The target is a nuclease A inhibitor family protein from Nostocaceae.

Target sequence: MAHQTNDSLVESLKQATEGIVYTSESDYPFEVIHWQTNGEPITAETIIKKAGTQKDIAVEVIDFSEFFNPEIPDPDWYGTQEKAEAARYKKLMEIFRHNLSNIQVYRLGEIEVDIYILGQSGNGDIIGLSTKSIET

Starting nanobody, numbered sequentially along the chain: QVQLVESGGGLVQPGRSLRLSCAASGYTISNSILAWYRQAPGKQRELVASITPDGTGNYADSVKGRFTISRDNGKNTVYLQMNSLKPEDTAVYYCNVLYQNYWGQGTQVTVSS

Predicted complex (target, then binder):
């Protein structure tokens, strides 16, 4: 499958997350991230700088598969709403897998947790999603 | 923190019934598709039933006609009524929001004579 341009990729992510929230103690929408870099690697330092957050914030890194976890196969007995939900998650995962490399999930903070799901595009830009989790 | 607490399991004879409950806290289930899963020893966790926000239930063939999923949004709780239990229903049962990675300890159901 051919790679998308960065603008097309950003639009695809916007469409794929439209109306979706990340659910924690509060619901937050996904925001699309596009940071134009000259191949700068995805690190806690890069994210802290780009997000404008404090240097000493708590940082946790998790695997992409742990954040979106469709390990359990979709059953053939799904109804219409279940099939639509499955298709949304599959599309989002495919956008990441086909267009981005070195995909990582960063969690910044403790009670109000900023979450960044990021990968690198073909030209080295950092692209992905951000959202928030409330974890008291 | 999001927590899902499953309860209502136990040891029962074949042909008997159990009602499982799943109480959610730190999360409001009203707009979510909820599901019951089960995991037998040495096997992968499998979906057995789902319920849409408007109350439409769907079921695996192995439990269809015997199990009924329901929800009480006011109590933030999902239920699984399990009738005509069989030994092959023996498993730890879990509830979850579809495609979310929040897992409680589950509740053990053992069907044995």
């Amino acid at each position: 499958m051919a790679h998308q341009t960065n603008d097309s990729l950003v639009e695809s992510l916007k469409q794929a997350t439209e109306g979706i929230v990340y659910t924690s103690e509060s619901d937050y929408p996904f925001e699309v991230i596009h940071w134009q870099t000259n191949g700068e690697p995805i690190t806690a330092e890069t994210i802290i700088k780009k997000a404008g957050t404090q240097k000493d914030i708590a940082v946790e890194v998790i695997d992409f598969s742990e954040f979106f976890n469709p390990e359990i196969p979709d059953p053939d007995w799904y109804g219409t709403q279940e099939k639509a939900e499955a298709a949304r998650y599959k599309k989002l995962m495919e956008i990441f897998r086909h267009n981005l490399s070195n995909i990582q999930v960063y969690r910044l903070g403790e009670i109000e947790v900023d979450i960044y799901i990021l990968g690198q595009s073909g030209n080295g830009d950092i692209i992905g999603l951000s959202t928030k989790s409330i974890e008291t | 923190q999001v927590q899902l607490v499953e309860s209502g399991g136990g040891l029962v004879q074949p042909g008997r019934s159990l009602r499982l409950s799943c109480a959610a806290s730190g999360y409001t289930i009203s707009n979510s598709i909820l599901a019951w899963y089960r995991q037998a020893p040495g096997k992968q966790r499998e979906l057995v039933a789902s319920i849409t926000p408007d109350g439409t239930g769907n079921y695996a063939d192995s439990v269809k006609g015997r199990f009924t999923i329901s929800r009480d949004n006011g109590k933030n709780t999902v239920y699984l009524q399990m009738n005509s239990l069989k030994p092959e229903d023996t498993a730890v049962y879990y509830c979850n929001v579809l495609y979310q990675n929040y897992w409680g300890q589950g509740t053990q159901v053992t069907v044995s004579s």

Nothing here was measured: every structure and every effect on binding is a prediction.

The S50N variant of the binder is predicted to engage the target less strongly than the starting nanobody, which remains our working design. Serine at this CDR2 position rests against target E82 and hydrogen bonds to it. Asparagine bonds to target Y78 instead, the binder shifts, and its I33 loses touch with target Q81 and E82. There may be little room here for a larger side chain.

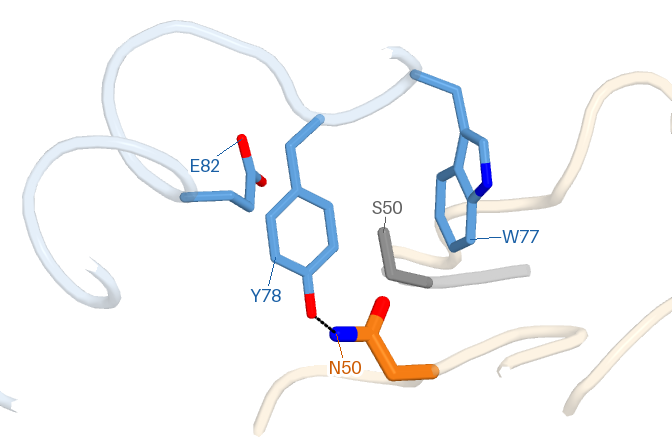
S50N beside target W77, Y78 and E82, with the old side chain in gray, the new one in orange and target residues in blue. These views use one predicted model apiece and draw its polar contacts as dashes; the description keeps to bonds found in a majority of the models.

Together, I33R in CDR1 and N58R and Y59F in CDR2 reduce predicted affinity. The new arginines form salt bridges, R33 with target E85 and R58 with target E82, while position 59 stays peripheral. But I33's contacts with target Q81 and E82 disappear, as does binder S50's hold on E82. Pairing charges apparently fails to make up for the lost fit.

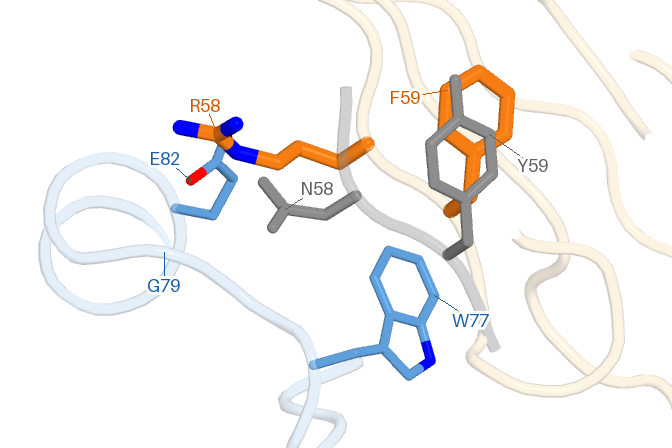
N58R and Y59F near target W77, G79 and E82.

Carrying P53R and D54T in CDR2, the binder is expected to bind worse than the working design. Both original residues only graze target Q81. T54 does the same, while R53 reaches target E85 for a salt bridge. Meanwhile, binder Y99 in CDR3 loses its contacts with target Y78 and E85, which may outweigh the gain.

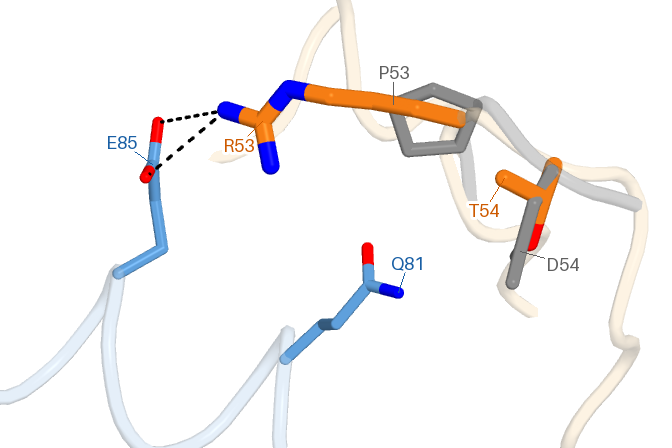
P53R and D54T with target Q81 and E85.

For the T52Y design, the computed verdict is a severely impaired binder. The CDR2 threonine sits against target Q81, but with tyrosine there, no reliable binding arrangement emerges. The ring may be too bulky, though there are no new contacts to check that idea against.

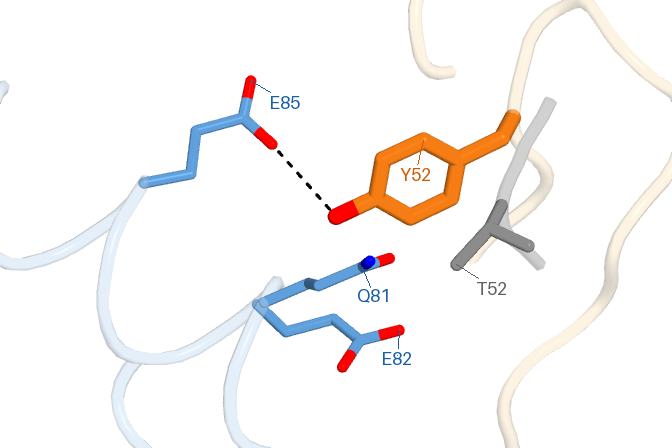
T52Y with target Q81, E82 and E85.

With T52N, Y59W and Y102M in place, binding is expected to stay about level with the working design, so these replacements are not kept. Binder N52 preserves the contact with target Q81, and W59 only brushes target W77, as tyrosine did. In CDR3, M102 leans on target T23 where Y102 bonded to its backbone. Position 52 seems to tolerate another modest, polar side chain.

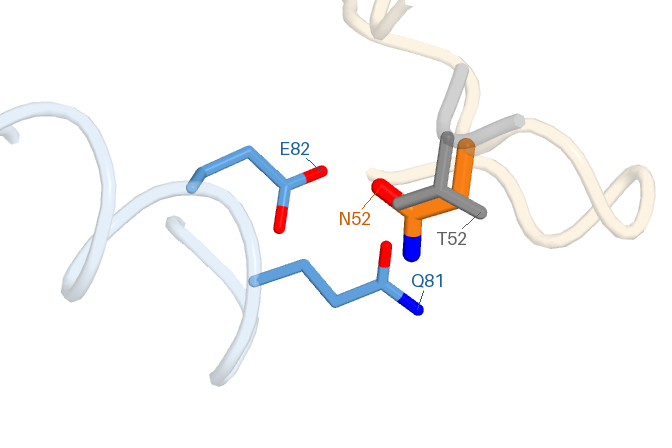
T52N next to target Q81 and E82.

Against the working design, I33Q with N58E likely loses on predicted binding. Binder Q33 trades isoleucine's contacts with target Q81 and E82 for a hydrogen bond to target E85. At position 58, a hydrogen bond to target E82 gives way to two negative charges side by side, a plausible source of repulsion. The binder also shifts, and its S50 lets go of E82.

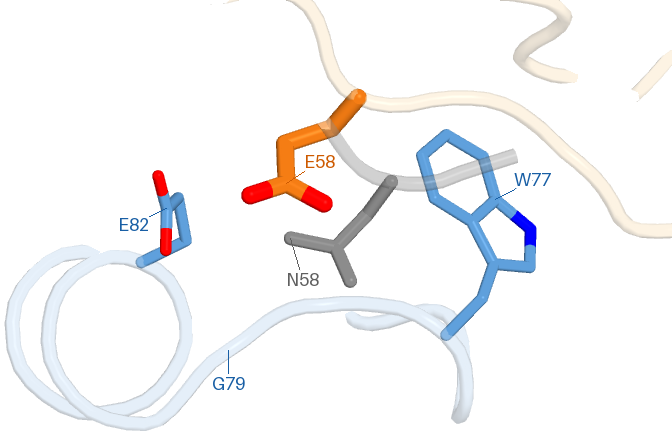
N58E alongside target W77, G79 and E82.

The Y59T variant is predicted to engage the target more strongly than the working design, and it takes over that role. Tyrosine and threonine alike make only glancing contact with target W77 from this CDR2 position, and binder L47 loses its contact with target P75. The contacts do not explain the improvement.

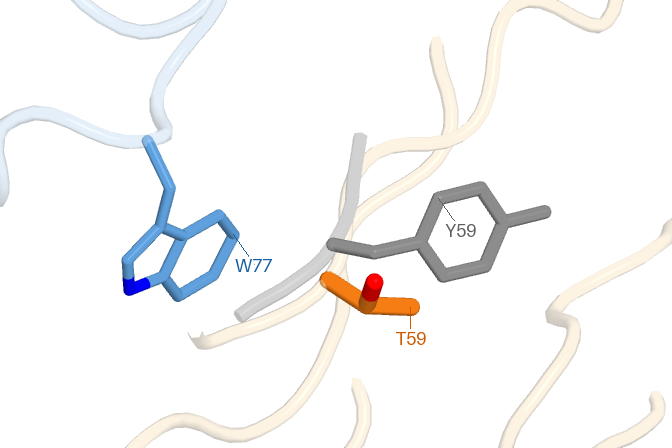
Y59T and target W77.

Combining I33T, D54L and T59R reduces modelled affinity. Binder T33 hydrogen bonds to target E85 but gives up isoleucine's fit against Q81 and E82, while L54 and R59 stay at the fringe. Binder S50 also loses its bond to target E82. Arginine, glutamine and threonine at position 33 have now each appeared in a poorer design, which suggests isoleucine is useful, although none was tried alone.

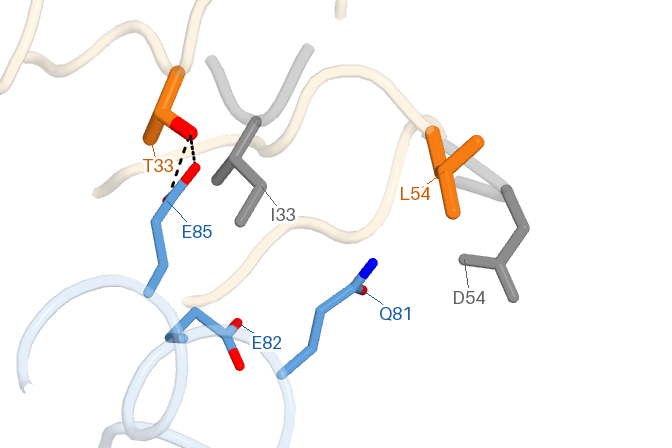
I33T and D54L near target Q81, E82 and E85.

Carrying Y27N and T28G in CDR1, the binder is predicted to bind better, and this becomes the working design. Previously, binder Y27 lay against target T23, and T28 had no stable partner. Now both N27 and G28 form backbone-to-backbone hydrogen bonds with target E25. In CDR3, V97 gains contact with target T23, while Q100 leaves its bond to target Y89 to touch Y22 and bond to the T23 backbone. Smaller residues and glycine's flexibility may let CDR1 settle along this target loop, but neither replacement can take the credit alone.

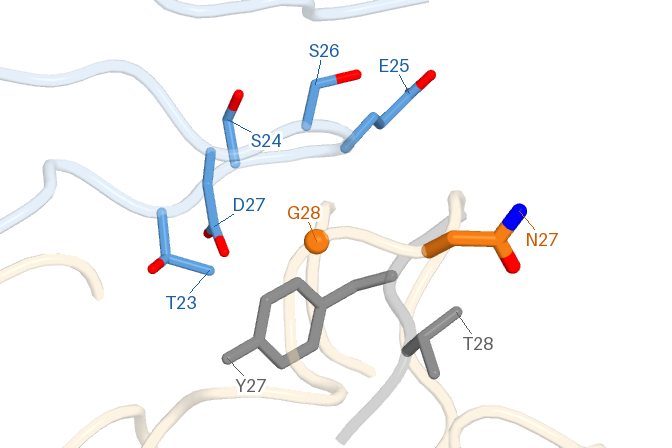
Y27N and T28G beside target residues T23 through D27.

For the design with N31E, Y99K and N101Q, the verdict is much weaker predicted binding. The binder's Y99 ring nestles among target I72, P73, Y78, E85, A86 and Y89. Lysine makes a salt bridge to target D74 but keeps only Y89 of those neighbors. Binder Q101 moves from target S65, E66 and N69 to F67, and E31 in CDR1 loses a faint contact with target D27. Losing the ring's broad contact is a plausible part of the cost.

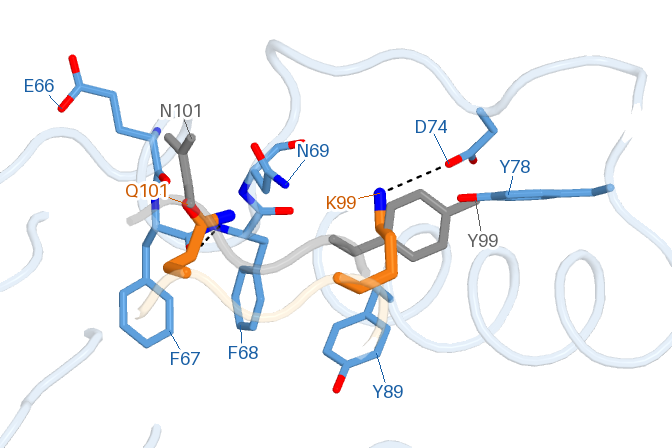
Y99K and N101Q among target E66, F67, N69, D74, Y78 and Y89.

Once S50W, V97L and Y99F are introduced, binding is expected to fall far below that of the working design. The original residues touch target E82, T23 and the pocket around Y78, respectively, but the variant cannot be placed on the target with confidence. Crowding by tryptophan would fit the S50N result, though this design cannot separate the three effects.

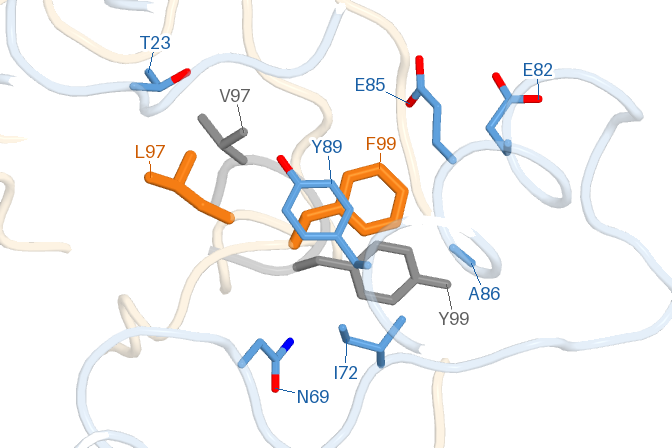
Y99F and V97L with target T23, I72, E85, A86 and Y89.

Against the working design, the combination of I29N, P53S and Q100I likely loses by a wide margin on predicted binding. Binder positions 29 and 53 shed their faint contacts with target T23 and Q81. In CDR3, I100 touches target Y22 and Y89, but glutamine's hydrogen bond to the T23 backbone is gone. Binder N27 also loses its bond to target E25, so a looser hold on that loop may contribute.

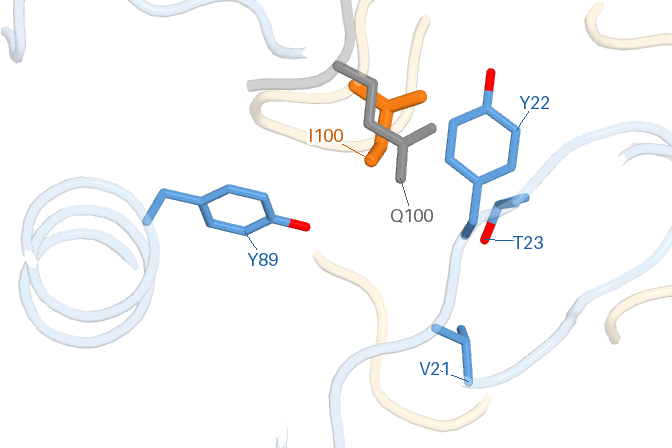
Q100I near target V21, Y22, T23 and Y89.

The variant with N58Y and Q100F is predicted to engage the target far less strongly than the working design. Aromatic rings replace two amides that made hydrogen bonds, N58 to target E82 and Q100 to the backbone of target T23. No dependable model of the complex results, so added bulk and lost bonds remain only possible explanations.

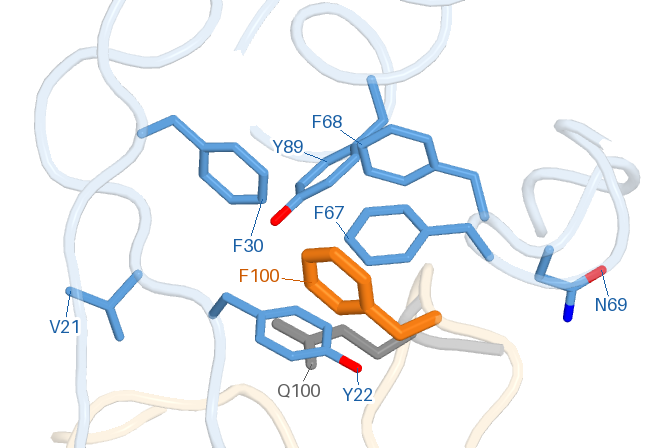
Q100F with target Y22, F67, F68 and Y89.

The N101Y replacement in CDR3 reduces predicted affinity. Asparagine hydrogen bonds to the backbone of target S65 and E66 and lies against E66 and N69. Tyrosine exchanges these for contacts with target I62 and F67, while binder N27, V97 and Y99 each lose an interaction. A short polar side chain appears better suited to the accessible backbone of this target helix.

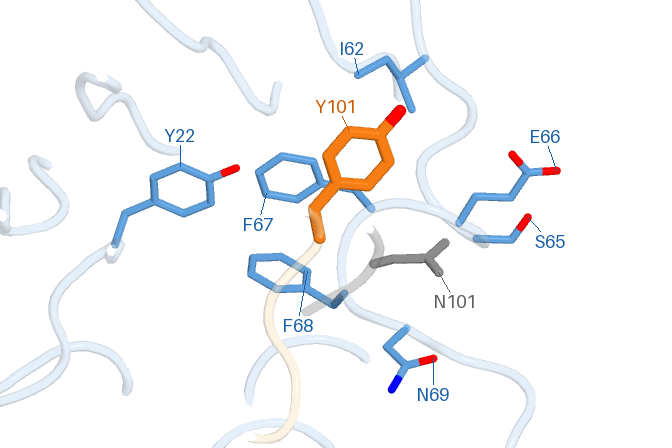
N101Y beside target I62, S65, E66, F67 and N69.

Carrying L34M, S50A and Y99F, the binder is expected to bind better, and all three join the working design. Neither leucine nor methionine at CDR1 position 34 has a lasting target contact. Binder A50 gives up serine's bond to target E82 and rests on W77, a natural partner for a methyl group. F99 occupies the same pocket as tyrosine, without the hydrogen bonds to target P73 and Y78. Elsewhere, binder N31 gains a bond to target D27 and L47 regains target P75, while N58 loses its bond to target E82. Better nonpolar fit may outweigh the lost bonds.

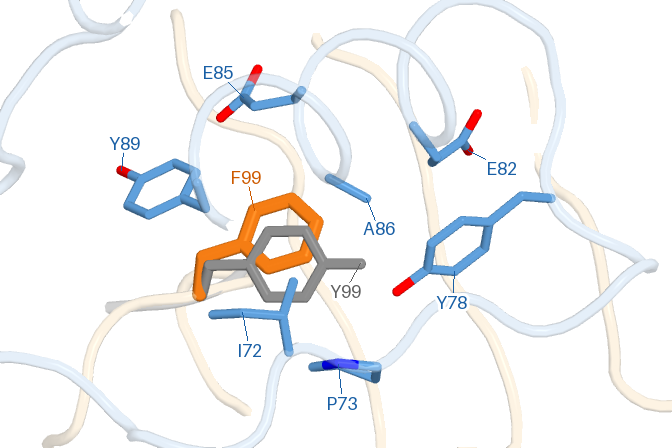
Y99F among target I72, P73, Y78, E85, A86 and Y89.

For F99Y, the computed verdict is a roughly equivalent binder, so the working design keeps phenylalanine. Tyrosine touches the same pocket residues and hydrogen bonds to target Y78 and the backbones of N69 and P73, with no clear net benefit. The ring therefore seems to matter more than the hydroxyl, and the previous gain probably comes from S50A, L34M or both.

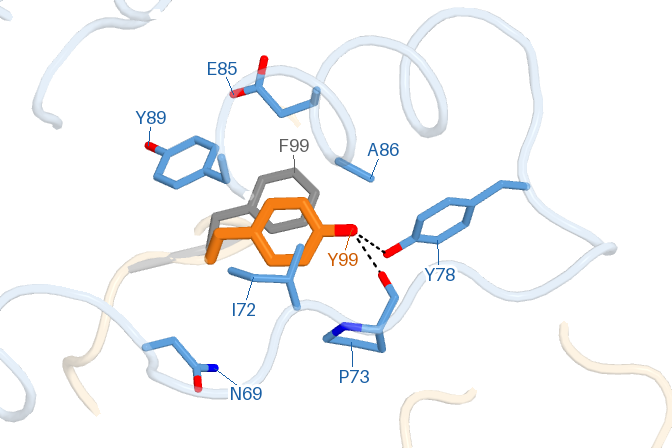
F99Y with target N69, I72, P73, Y78 and Y89.

With Q100F and N101W in CDR3, binding is expected to drop sharply relative to the working design. Both rings find aromatic company, F100 with target Y22, F68 and Y89, and W101 with target F67. However, the original amides' bonds to the target backbone at T23 and S65 vanish, as does binder G28's bond to target E25. Hydrophobic contact seems a poor substitute for these polar anchors.

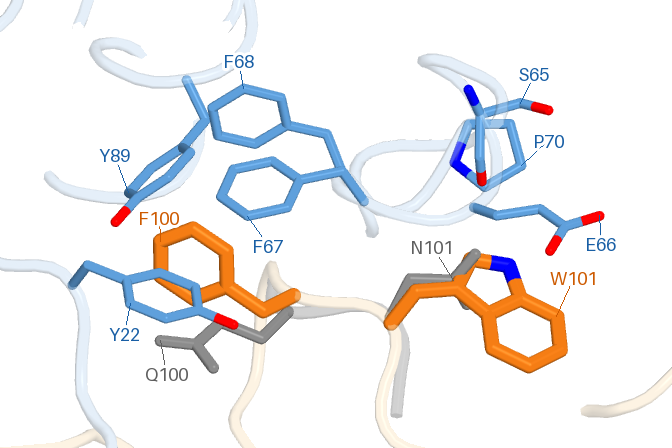
N101W and Q100F near target Y22, S65, F67, F68 and Y89.

Against the working design, I29T with N58F likely loses on predicted binding. Binder T29 makes firmer contact with target T23 than isoleucine did, and F58 extends beyond target W77 to Y78, G79 and E82. Binder A50, however, loses its contact with W77. The ring may disturb that local fit, but the contacts do not settle which replacement is responsible.

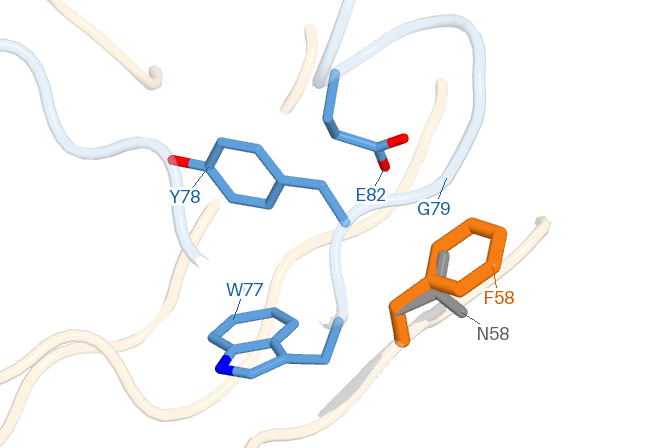
N58F beside target W77, Y78, G79 and E82.

The best design overall carries Y27N, T28G, L34M, S50A, Y59T and Y99F. It is predicted to bind far better than the starting nanobody, and its interface is modelled with confidence.

Final sequence: QVQLVESGGGLVQPGRSLRLSCAASGNGISNSIMAWYRQAPGKQRELVAAITPDGTGNTADSVKGRFTISRDNGKNTVYLQMNSLKPEDTAVYYCNVLFQNYWGQGTQVTVSS

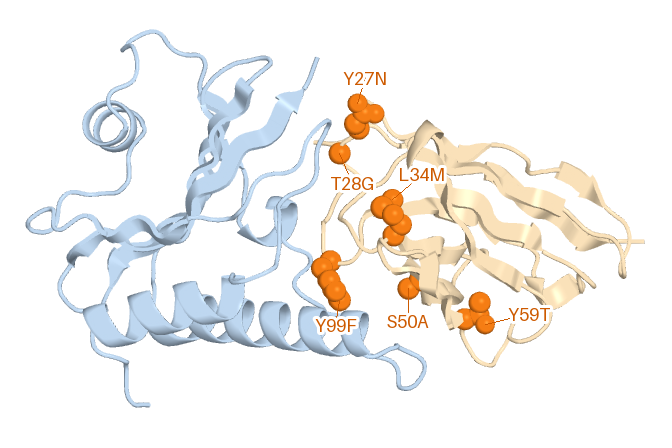
The whole final complex, with the target in pale blue, the binder in pale orange and side chains that differ from the start as orange spheres.

For this target, the predictions favor a CDR3 that pairs one aromatic anchor with polar neighbors. Binder position 99 takes phenylalanine or tyrosine to fill the pocket lined by target I72, P73, Y78, E85, A86 and Y89. Beside it, binder Q100 and N101 supply amides that bond to the target backbone at T23 and S65. In CDR1, the favored pair is N27 with G28, whose backbones meet target E25, while binder I33 lies against the target helix at Q81, E82 and E85.

Around target W77, the predictions favor the binder's framework L47 and A60, a small residue such as alanine at 50, and asparagine at 58. Threonine or asparagine suits binder position 52, facing target Q81, and threonine helps at 59 for reasons the contacts leave open. The predictions argue against bulk at binder positions 50, 52 and 58, large hydrophobic residues at 100 and 101, and a negative charge beside target E82, though much of that evidence comes from combined replacements. Although the site is acidic, every design that adds a salt bridge also loses existing contacts and is predicted to bind worse, so preserving close fit and backbone hydrogen bonds looks like the better priority.